Tuning a nanobody against a Faecalibacterium alanine racemase

The starting design is a 125-residue nanobody that lies along an exposed strand of its target, a Faecalibacterium sequence annotated as alanine racemase and possibly just one domain of it.

Target sequence: MGSVLQVIGIMPLKKNVPHPRTADWKLKTCPECGRECWYQTNNAKLVLRVNPDMKFVCSECALKAGRN

Starting nanobody: QVQLQESGGGLVQAGGSLRLSCAASGGTSSIAIVGWFRQAPGKEREFVAASDLILNILYYADSVRGRFTISRDNAKNTVYLEMNSLKPEDTAVYYCAAGRRSGLKPTNSRRYDFWGQGTQVTVSS

Computed backbone of the complex, before any changes:
Amino acid sequence: MGSVLQVIGIMPLKKNVPHPRTADWKLKTCPECGRECWYQTNNAKLVLRVNPDMKFVCSECALKAGRN
Amino acid sequence: QVQLQESGGGLVQAGGSLRLSCAASGGTSSIAIVGWFRQAPGKEREFVAASDLILNILYYADSVRGRFTISRDNAKNTVYLEMNSLKPEDTAVYYCAAGRRSGLKPTNSRRYDFWGQGTQVTVSS
Repeated sequence: MGSVLQVIGIMPLKKNVPHPRTADWKLKTCPECGRECWYQTNNAKLVLRVNPDMKFVCSECALKAGRN
Repeated sequence: QVQLQESGGGLVQAGGSLRLSCAASGGTSSIAIVGWFRQAPGKEREFVAASDLILNILYYADSVRGRFTISRDNAKNTVYLEMNSLKPEDTAVYYCAAGRRSGLKPTNSRRYDFWGQGTQVTVSS
């Protein structure tokens, strides 16, 4: 199955959001850097139905580029 | 009314890097998606990257994956496109775009309600 798009979900870092905002947030580790982040389970289910091959990474790994 | 202003374009050698900026002003609280498109001479405008601000999803055209990164600074109402490993085929006018909530796909230019004037990126070999 070919893909014309790369789709990435952003997981907020736990250090930036110490408490879950709703009951469906689960702690997970970022597969790129290993930091603790929030996986928003209900949102993820919705977007995975349309984008089954997408990845989820923390906000820093997703948006790092040149900001230093 | 939302206004978008691109900057950061220029001339760069192949393999080089550039960061484009898009400053947003006006009624920006209604913006649900921001994105970048590009148009080379004689070609149709093509999708590059987008950030869905509601669902926290990033989209990249396959031609730029691994080389380009879209990001945002909420405090400055500014969107960035970090472009690395640039190739001559990346030469184009790059447009910043923003849209309110809609059911249209992020790759469809009609998804976006507001557009910048564009900034030229030229990659020499």

Numbering runs sequentially along each chain and follows no antibody scheme. The structures and binding effects described here are computed estimates, and would take experiments to confirm.

CDR2 and the framework just after it pair with the target much like an added strand of a sheet. The nanobody's N56, L58, Y60 and D62 make backbone hydrogen bonds with the target's I10, I8, Q6 and V4, respectively. Along this seam, L58 packs against target I10, Y59 against V7, Y60 against Q6 and I8, D62 against V4 and R65 against Q6. Nearby, the nanobody's L55 and I57 meet V47 on a target helix, and I57 also reaches M54. Its F47 and T107 rest on target L5, and T69 on target L63.

Each round makes one or more substitutions in the incumbent, the best design so far, and is compared with it.

Round 1 tries N56S in CDR2. Judged against the incumbent, it confers essentially no change in predicted binding. Serine keeps the hydrogen bond that asparagine made with target I10. That bond joins backbone to backbone, which is probably why a smaller polar side chain serves about as well. The starting design remains the incumbent.

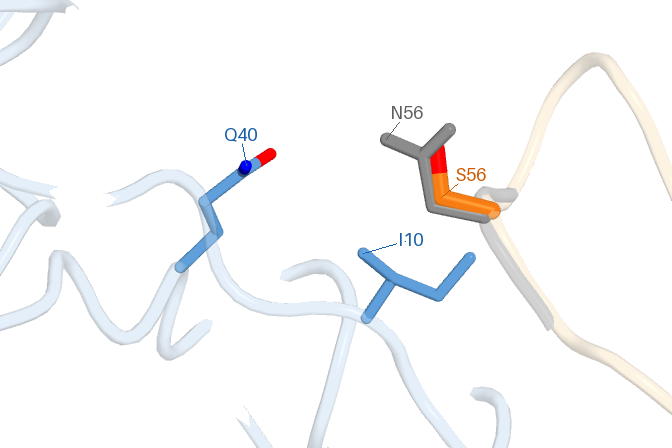
N56S beside target I10 and Q40, with the old side chain in gray, the new one in orange and target residues in blue. Dashes in these pictures mark polar contacts in a single prediction; the discussion ignores those that don't recur across predictions.

Round 2 makes R111K in CDR3, and the predicted binding verdict is an improvement. Neither arginine nor lysine holds a steady contact with the target, but elsewhere in the loop L104 now packs against target V47 and V50, and P106 against target L5. The swap keeps the positive charge, so it may act indirectly, by changing how CDR3 settles. K111 is carried forward.

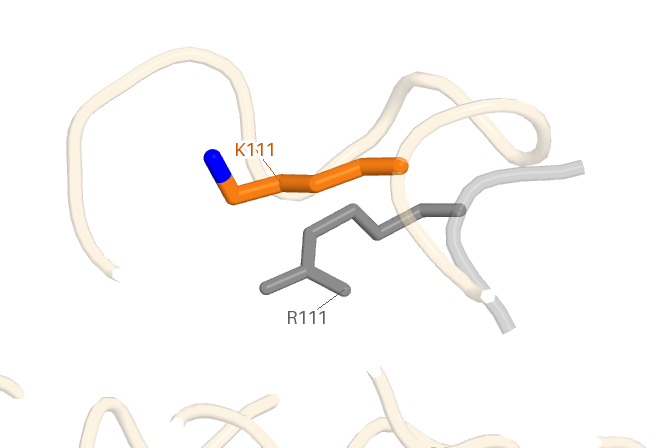
R111K, with no target residue near enough to be drawn.

Round 3 turns to I57V in CDR2. In comparison to the incumbent, this nanobody shows a gain in predicted affinity. Valine is one carbon smaller than isoleucine, yet still packs against target V47 and M54. Meanwhile the nanobody's L55 regains its contact with target V47, and L104 adds target L46. A plausible reading is that the shorter branched side chain fills the space while letting its neighbors sit closer to the helix. V57 joins the incumbent.

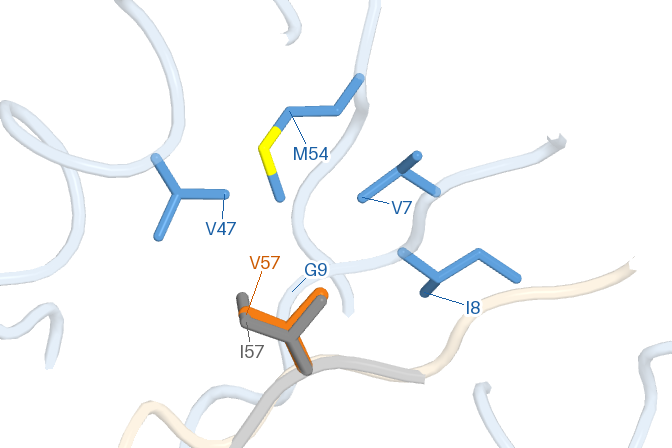
I57V among target V7, I8, G9, V47 and M54.

Where V57W is made, in round 4, predicted affinity falls steeply. Valine sat against target V47 and M54, but with tryptophan no reliable bound arrangement emerges, so there are no new contacts to read. Most likely the double ring is too large for the space between the target's strand and helix. Valine stays.

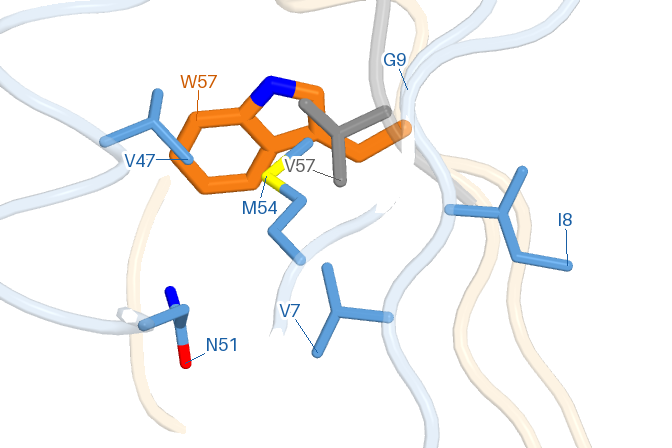
V57W with target V7, I8, G9, V47, N51 and M54.

Round 5 tests L104A in CDR3, which leaves modelled binding about level with the incumbent's. Leucine lay across L46, V47 and V50 of the target helix, while alanine has no lasting contact. Shedding that hydrophobic packing costs surprisingly little, a reminder that a visible contact need not contribute much. The incumbent keeps L104.

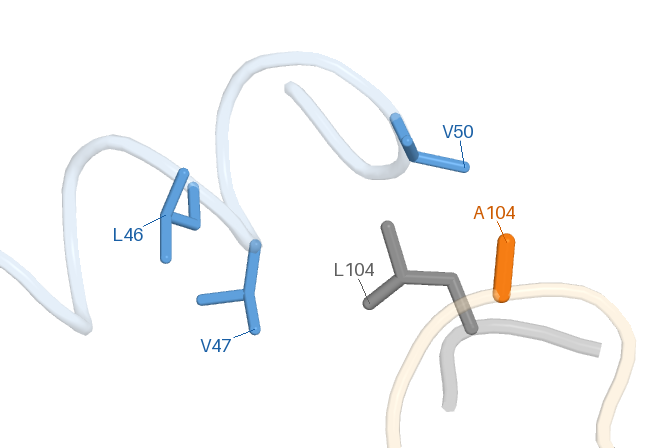
L104A facing target L46, V47 and V50.

Round 6 combines S29D/I33L/V57I/K111R, and the predicted binding verdict is much worse. Positions 29 and 33 in CDR1 and 111 in CDR3 have no steady target contact before or after, and I57 meets target V47 and M54 as valine did. However, the nanobody's L55 loses target V47, and L104 loses L46 and V47. The set reverses both earlier gains, which probably accounts for some of the drop, but the share of the CDR1 changes cannot be separated out. None is kept.

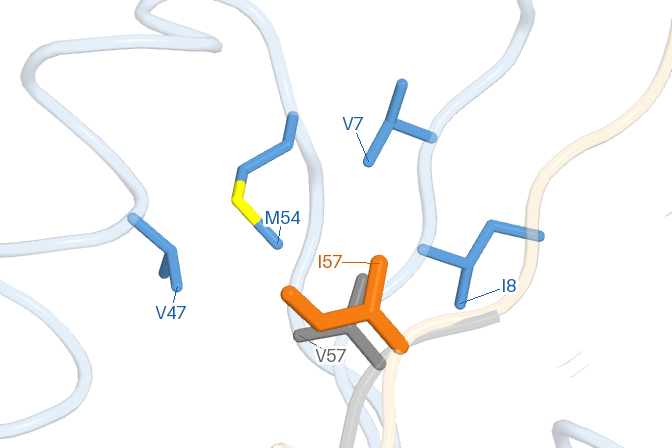
V57I, one of this round's substitutions, with target V7, I8, V47 and M54.

In round 7, the nanobody carrying V57A shows a loss of predicted affinity relative to the incumbent. Alanine only grazes target I8, G9 and V47, where valine packed against V47 and M54, and the nanobody's L104 also lets go of target V50. The site seems to have an optimal size: alanine underfills it, tryptophan overfills it, and valine suits it better than isoleucine. V57 is retained.

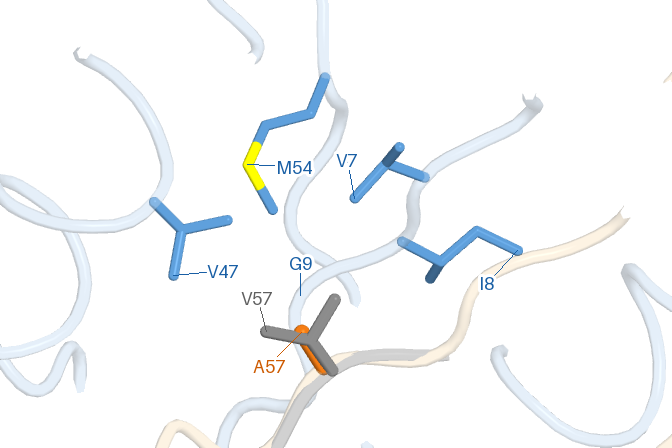
V57A with target V7, I8, G9, V47 and M54.

With Y59L in CDR2, round 8 sees predicted affinity decline. Leucine still packs against target V7, as tyrosine did, and the nanobody's N56 picks up a hydrogen bond to the backbone of target I10. But L55 loses target N43, V57 loses M54 and L104 loses L46. The broad tyrosine ring may help seat the surrounding interface in a way leucine cannot. Y59 stays.

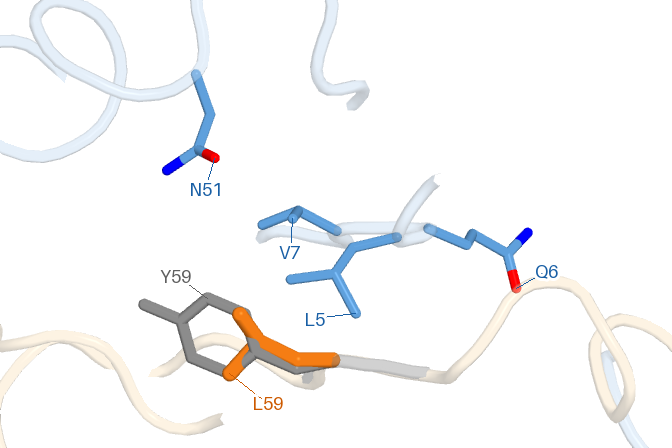
Y59L near target L5, Q6, V7 and N51.

Round 9 brings L58T/Y59R/P106L/T107S, which together confer sharply diminished predicted binding. In the incumbent, L58 bonds to the backbone of target I8 and packs against I10, Y59 covers V7, and P106 and T107 lie on L5. The variant has no dependable docked position. Putting polar and charged side chains on a hydrophobic strand is a plausible cause, though no single substitution can be blamed. The set is dropped.

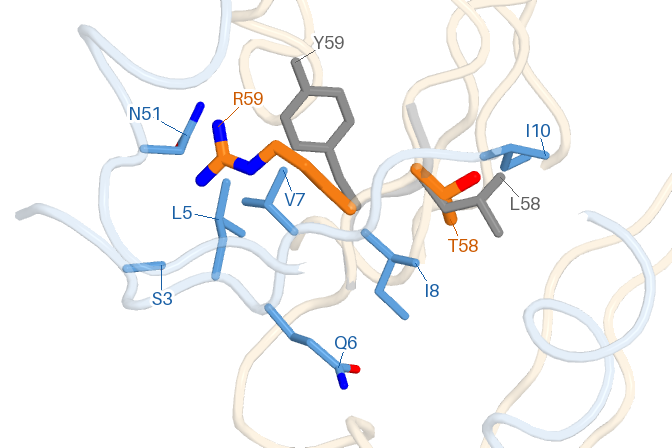
L58T and Y59R, with the variant laid onto the incumbent's pose, beside target residues including L5, Q6, V7, I8 and I10.

For Y59N, in round 10, the modelled binding verdict is far worse. Asparagine still touches target V7. The nanobody's N56 again gains a hydrogen bond to the target's I10 backbone, while L104 loses target L46. These shifts look modest for so large a drop, but a small polar amide is presumably a poor replacement for an aromatic ring against valine. Tyrosine is kept.

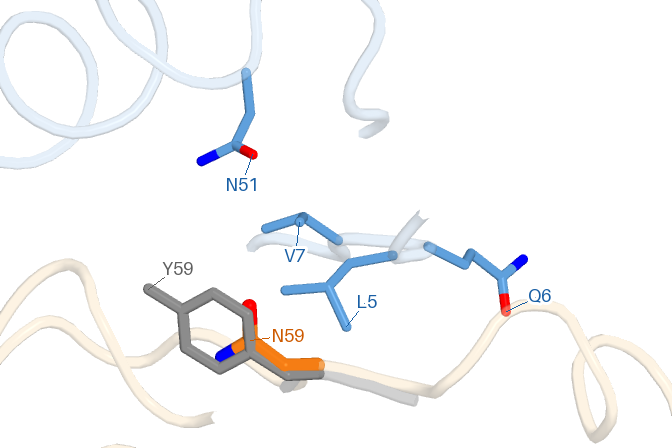
Y59N near target L5, Q6, V7 and N51.

Round 11 makes P106V in CDR3, and in comparison to the incumbent there is no real change in predicted affinity. Proline rested on target L5, whereas valine has no stable contact. The nanobody's L55 also loses target V47, and L104 loses L46. Neither the proline's rigidity nor these particular contacts appear essential. With nothing gained, P106 remains.

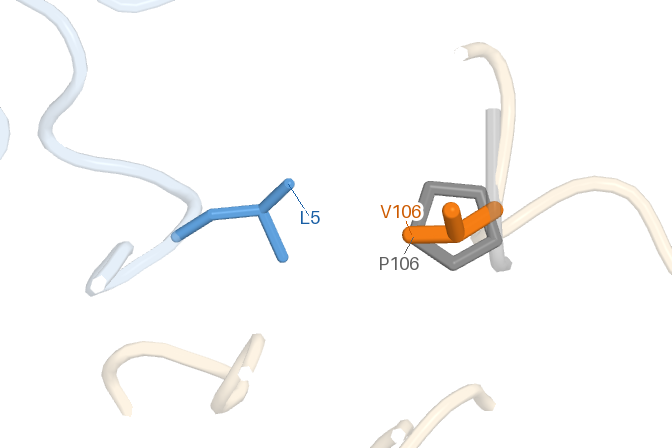
P106V beside target L5.

Where A32G/G99E/K105Y/D113M is made, in round 12, predicted affinity climbs. Positions 32 in CDR1 and 99 and 113 in CDR3 have no steady target contact in either form. Nor did K105, but Y105 packs against target V50, while its neighbor L104 gives up target L46. An aromatic ring suits an exposed hydrophobic helix face, making tyrosine a tempting explanation, yet the other substitutions could matter through loop shape or charge. The gain belongs to the group, and all four enter the incumbent.

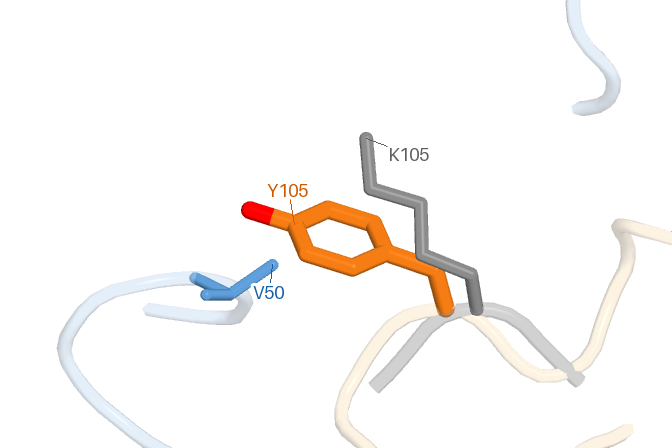
K105Y, one of this round's substitutions, beside target V50.

Round 13 repeats Y59L on this new background, where it confers greatly diminished predicted binding. Leucine again takes over tyrosine's contact with target V7. This time the nanobody's N56 loses a hydrogen bond that the incumbent makes to target Q40, and L104 loses target V47. Different contacts suffer than in round 8, but both results suggest that position 59 influences more than its immediate partner. Y59 stays.

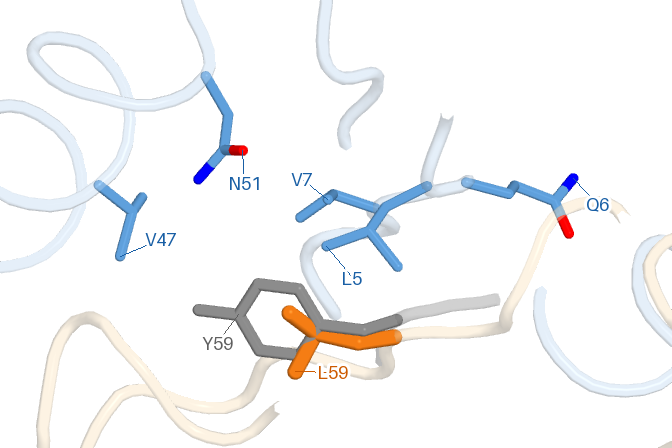
Y59L with target L5, Q6, V7, V47 and N51.

Round 14 applies S30R/V57I/L104F/Y105G, and the predicted binding verdict is substantially worse. Position 30 in CDR1 has no steady contact either way, and I57 keeps target V47 and M54. In CDR3, L104 had packed against target V47 and V50, and Y105 against V50, but neither F104 nor G105 holds on. Losing the loop's grip on the helix may contribute, as may the return to isoleucine. Since L104A alone was tolerated earlier, the loss of leucine is not an obvious culprit by itself. The incumbent stands.

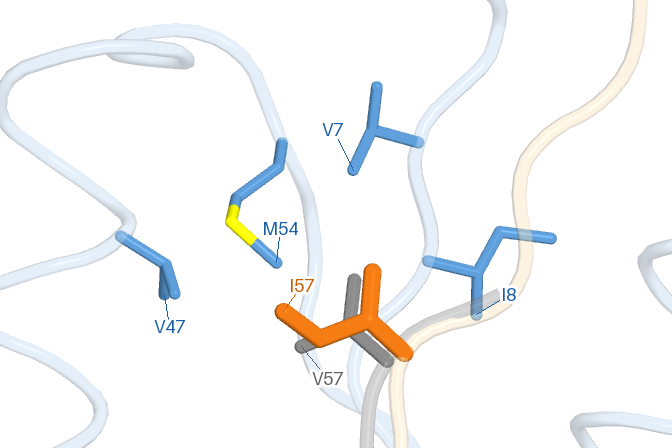
V57I, one of this round's substitutions, with target V7, I8, V47 and M54.

In round 15, the nanobody carrying T107W in CDR3 shows about the same predicted affinity as the incumbent. Tryptophan packs against target L5 just as threonine did and finds no new partner. Unlike position 57, this site appears to have room for a large ring, though the extra surface brings no clear benefit. T107 is retained.

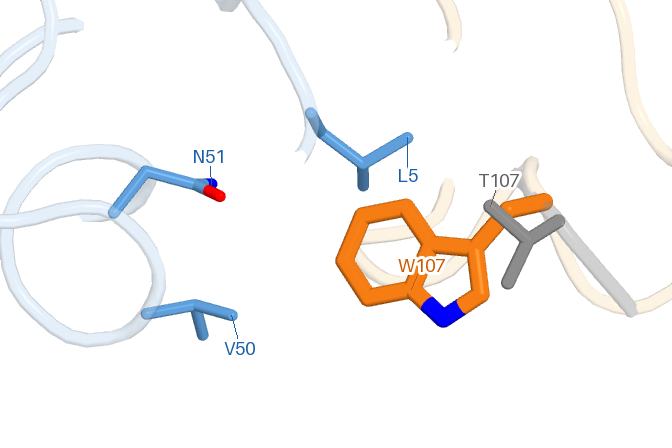
T107W with target L5, V50 and N51.

Round 16 introduces Y59V, and predicted affinity drops a long way. Valine keeps tyrosine's contact with target V7 and even adds L5, while the nanobody's L104 loses target V47. Valine is hydrophobic and favors strands, so those properties alone are evidently not enough here. The reach and flat face of the ring may be what is missing. The substitution is set aside.

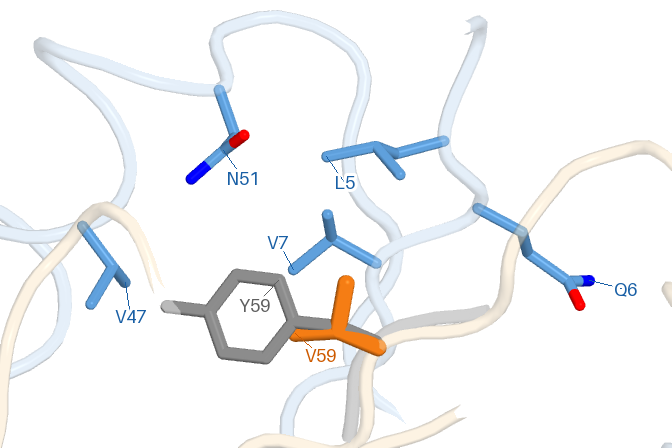
Y59V with target L5, Q6, V7, V47 and N51.

Round 17 tries Y59K. Judged against the incumbent, it confers much weaker predicted binding. Lysine packs against target V7 as tyrosine did, and no other contact changes, so the contacts do not explain the fall. A flexible, charged chain may simply cover a hydrophobic spot less well than a rigid ring. Y59 is kept.

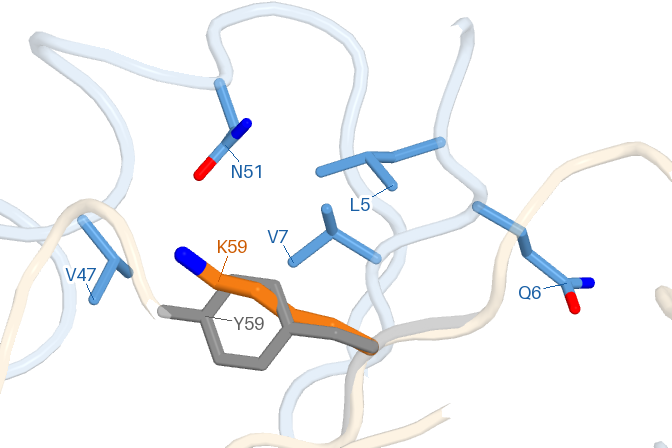
Y59K with target L5, Q6, V7, V47 and N51.

The best design overall is the one from round 12, carrying A32G/I57V/G99E/K105Y/R111K/D113M relative to the start. It is predicted to bind far better than the starting nanobody, and its interface is modelled with confidence.

Best design: QVQLQESGGGLVQAGGSLRLSCAASGGTSSIGIVGWFRQAPGKEREFVAASDLILNVLYYADSVRGRFTISRDNAKNTVYLEMNSLKPEDTAVYYCAAERRSGLYPTNSRKYMFWGQGTQVTVSS

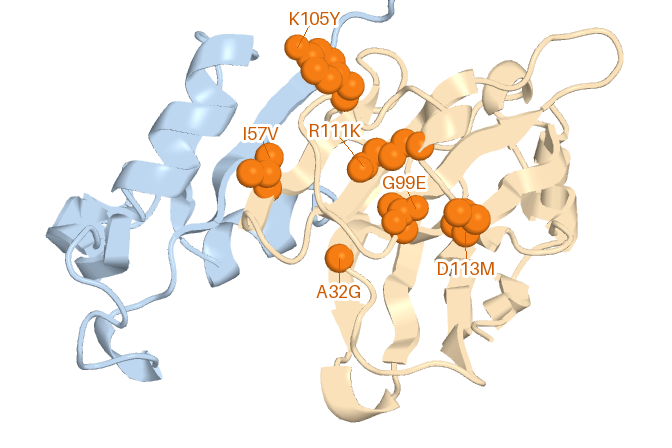
The whole complex, with the target in pale blue, the nanobody in pale orange and the side chains that differ from the start as orange spheres.

The predictions favor a binder that pairs its backbone with the target from V4 to I10, here through positions 56, 58, 60 and 62, and covers the hydrophobic side chains alongside. The nanobody's L58 and Y60 supply packing on target I10 and I8, though neither was varied alone. Position 56 accepts serine in the starting design, while in the best design its asparagine also bonds to target Q40.

The clearest preferences are at binder positions 57 and 59. Position 57 favors a small, branched hydrophobic side chain against target V47 and M54, with valine the best of those tried. Position 59 favors tyrosine over target V7. Leucine, valine, asparagine and lysine all keep that contact yet weaken predicted binding, and other aromatics are untested.

CDR3 is more forgiving. Its L104 and Y105 cover target V47 and V50 in the best design, but the single substitutions at 104, 106 and 107 make little difference. Lysine is favored over arginine at 111 without a steady contact of its own, and G32, E99, Y105 and M113 are supported only as a set. What the predictions argue against is crowding or underfilling position 57, giving up the ring at 59 and, more tentatively, stripping CDR3 of all its packing on the target helix.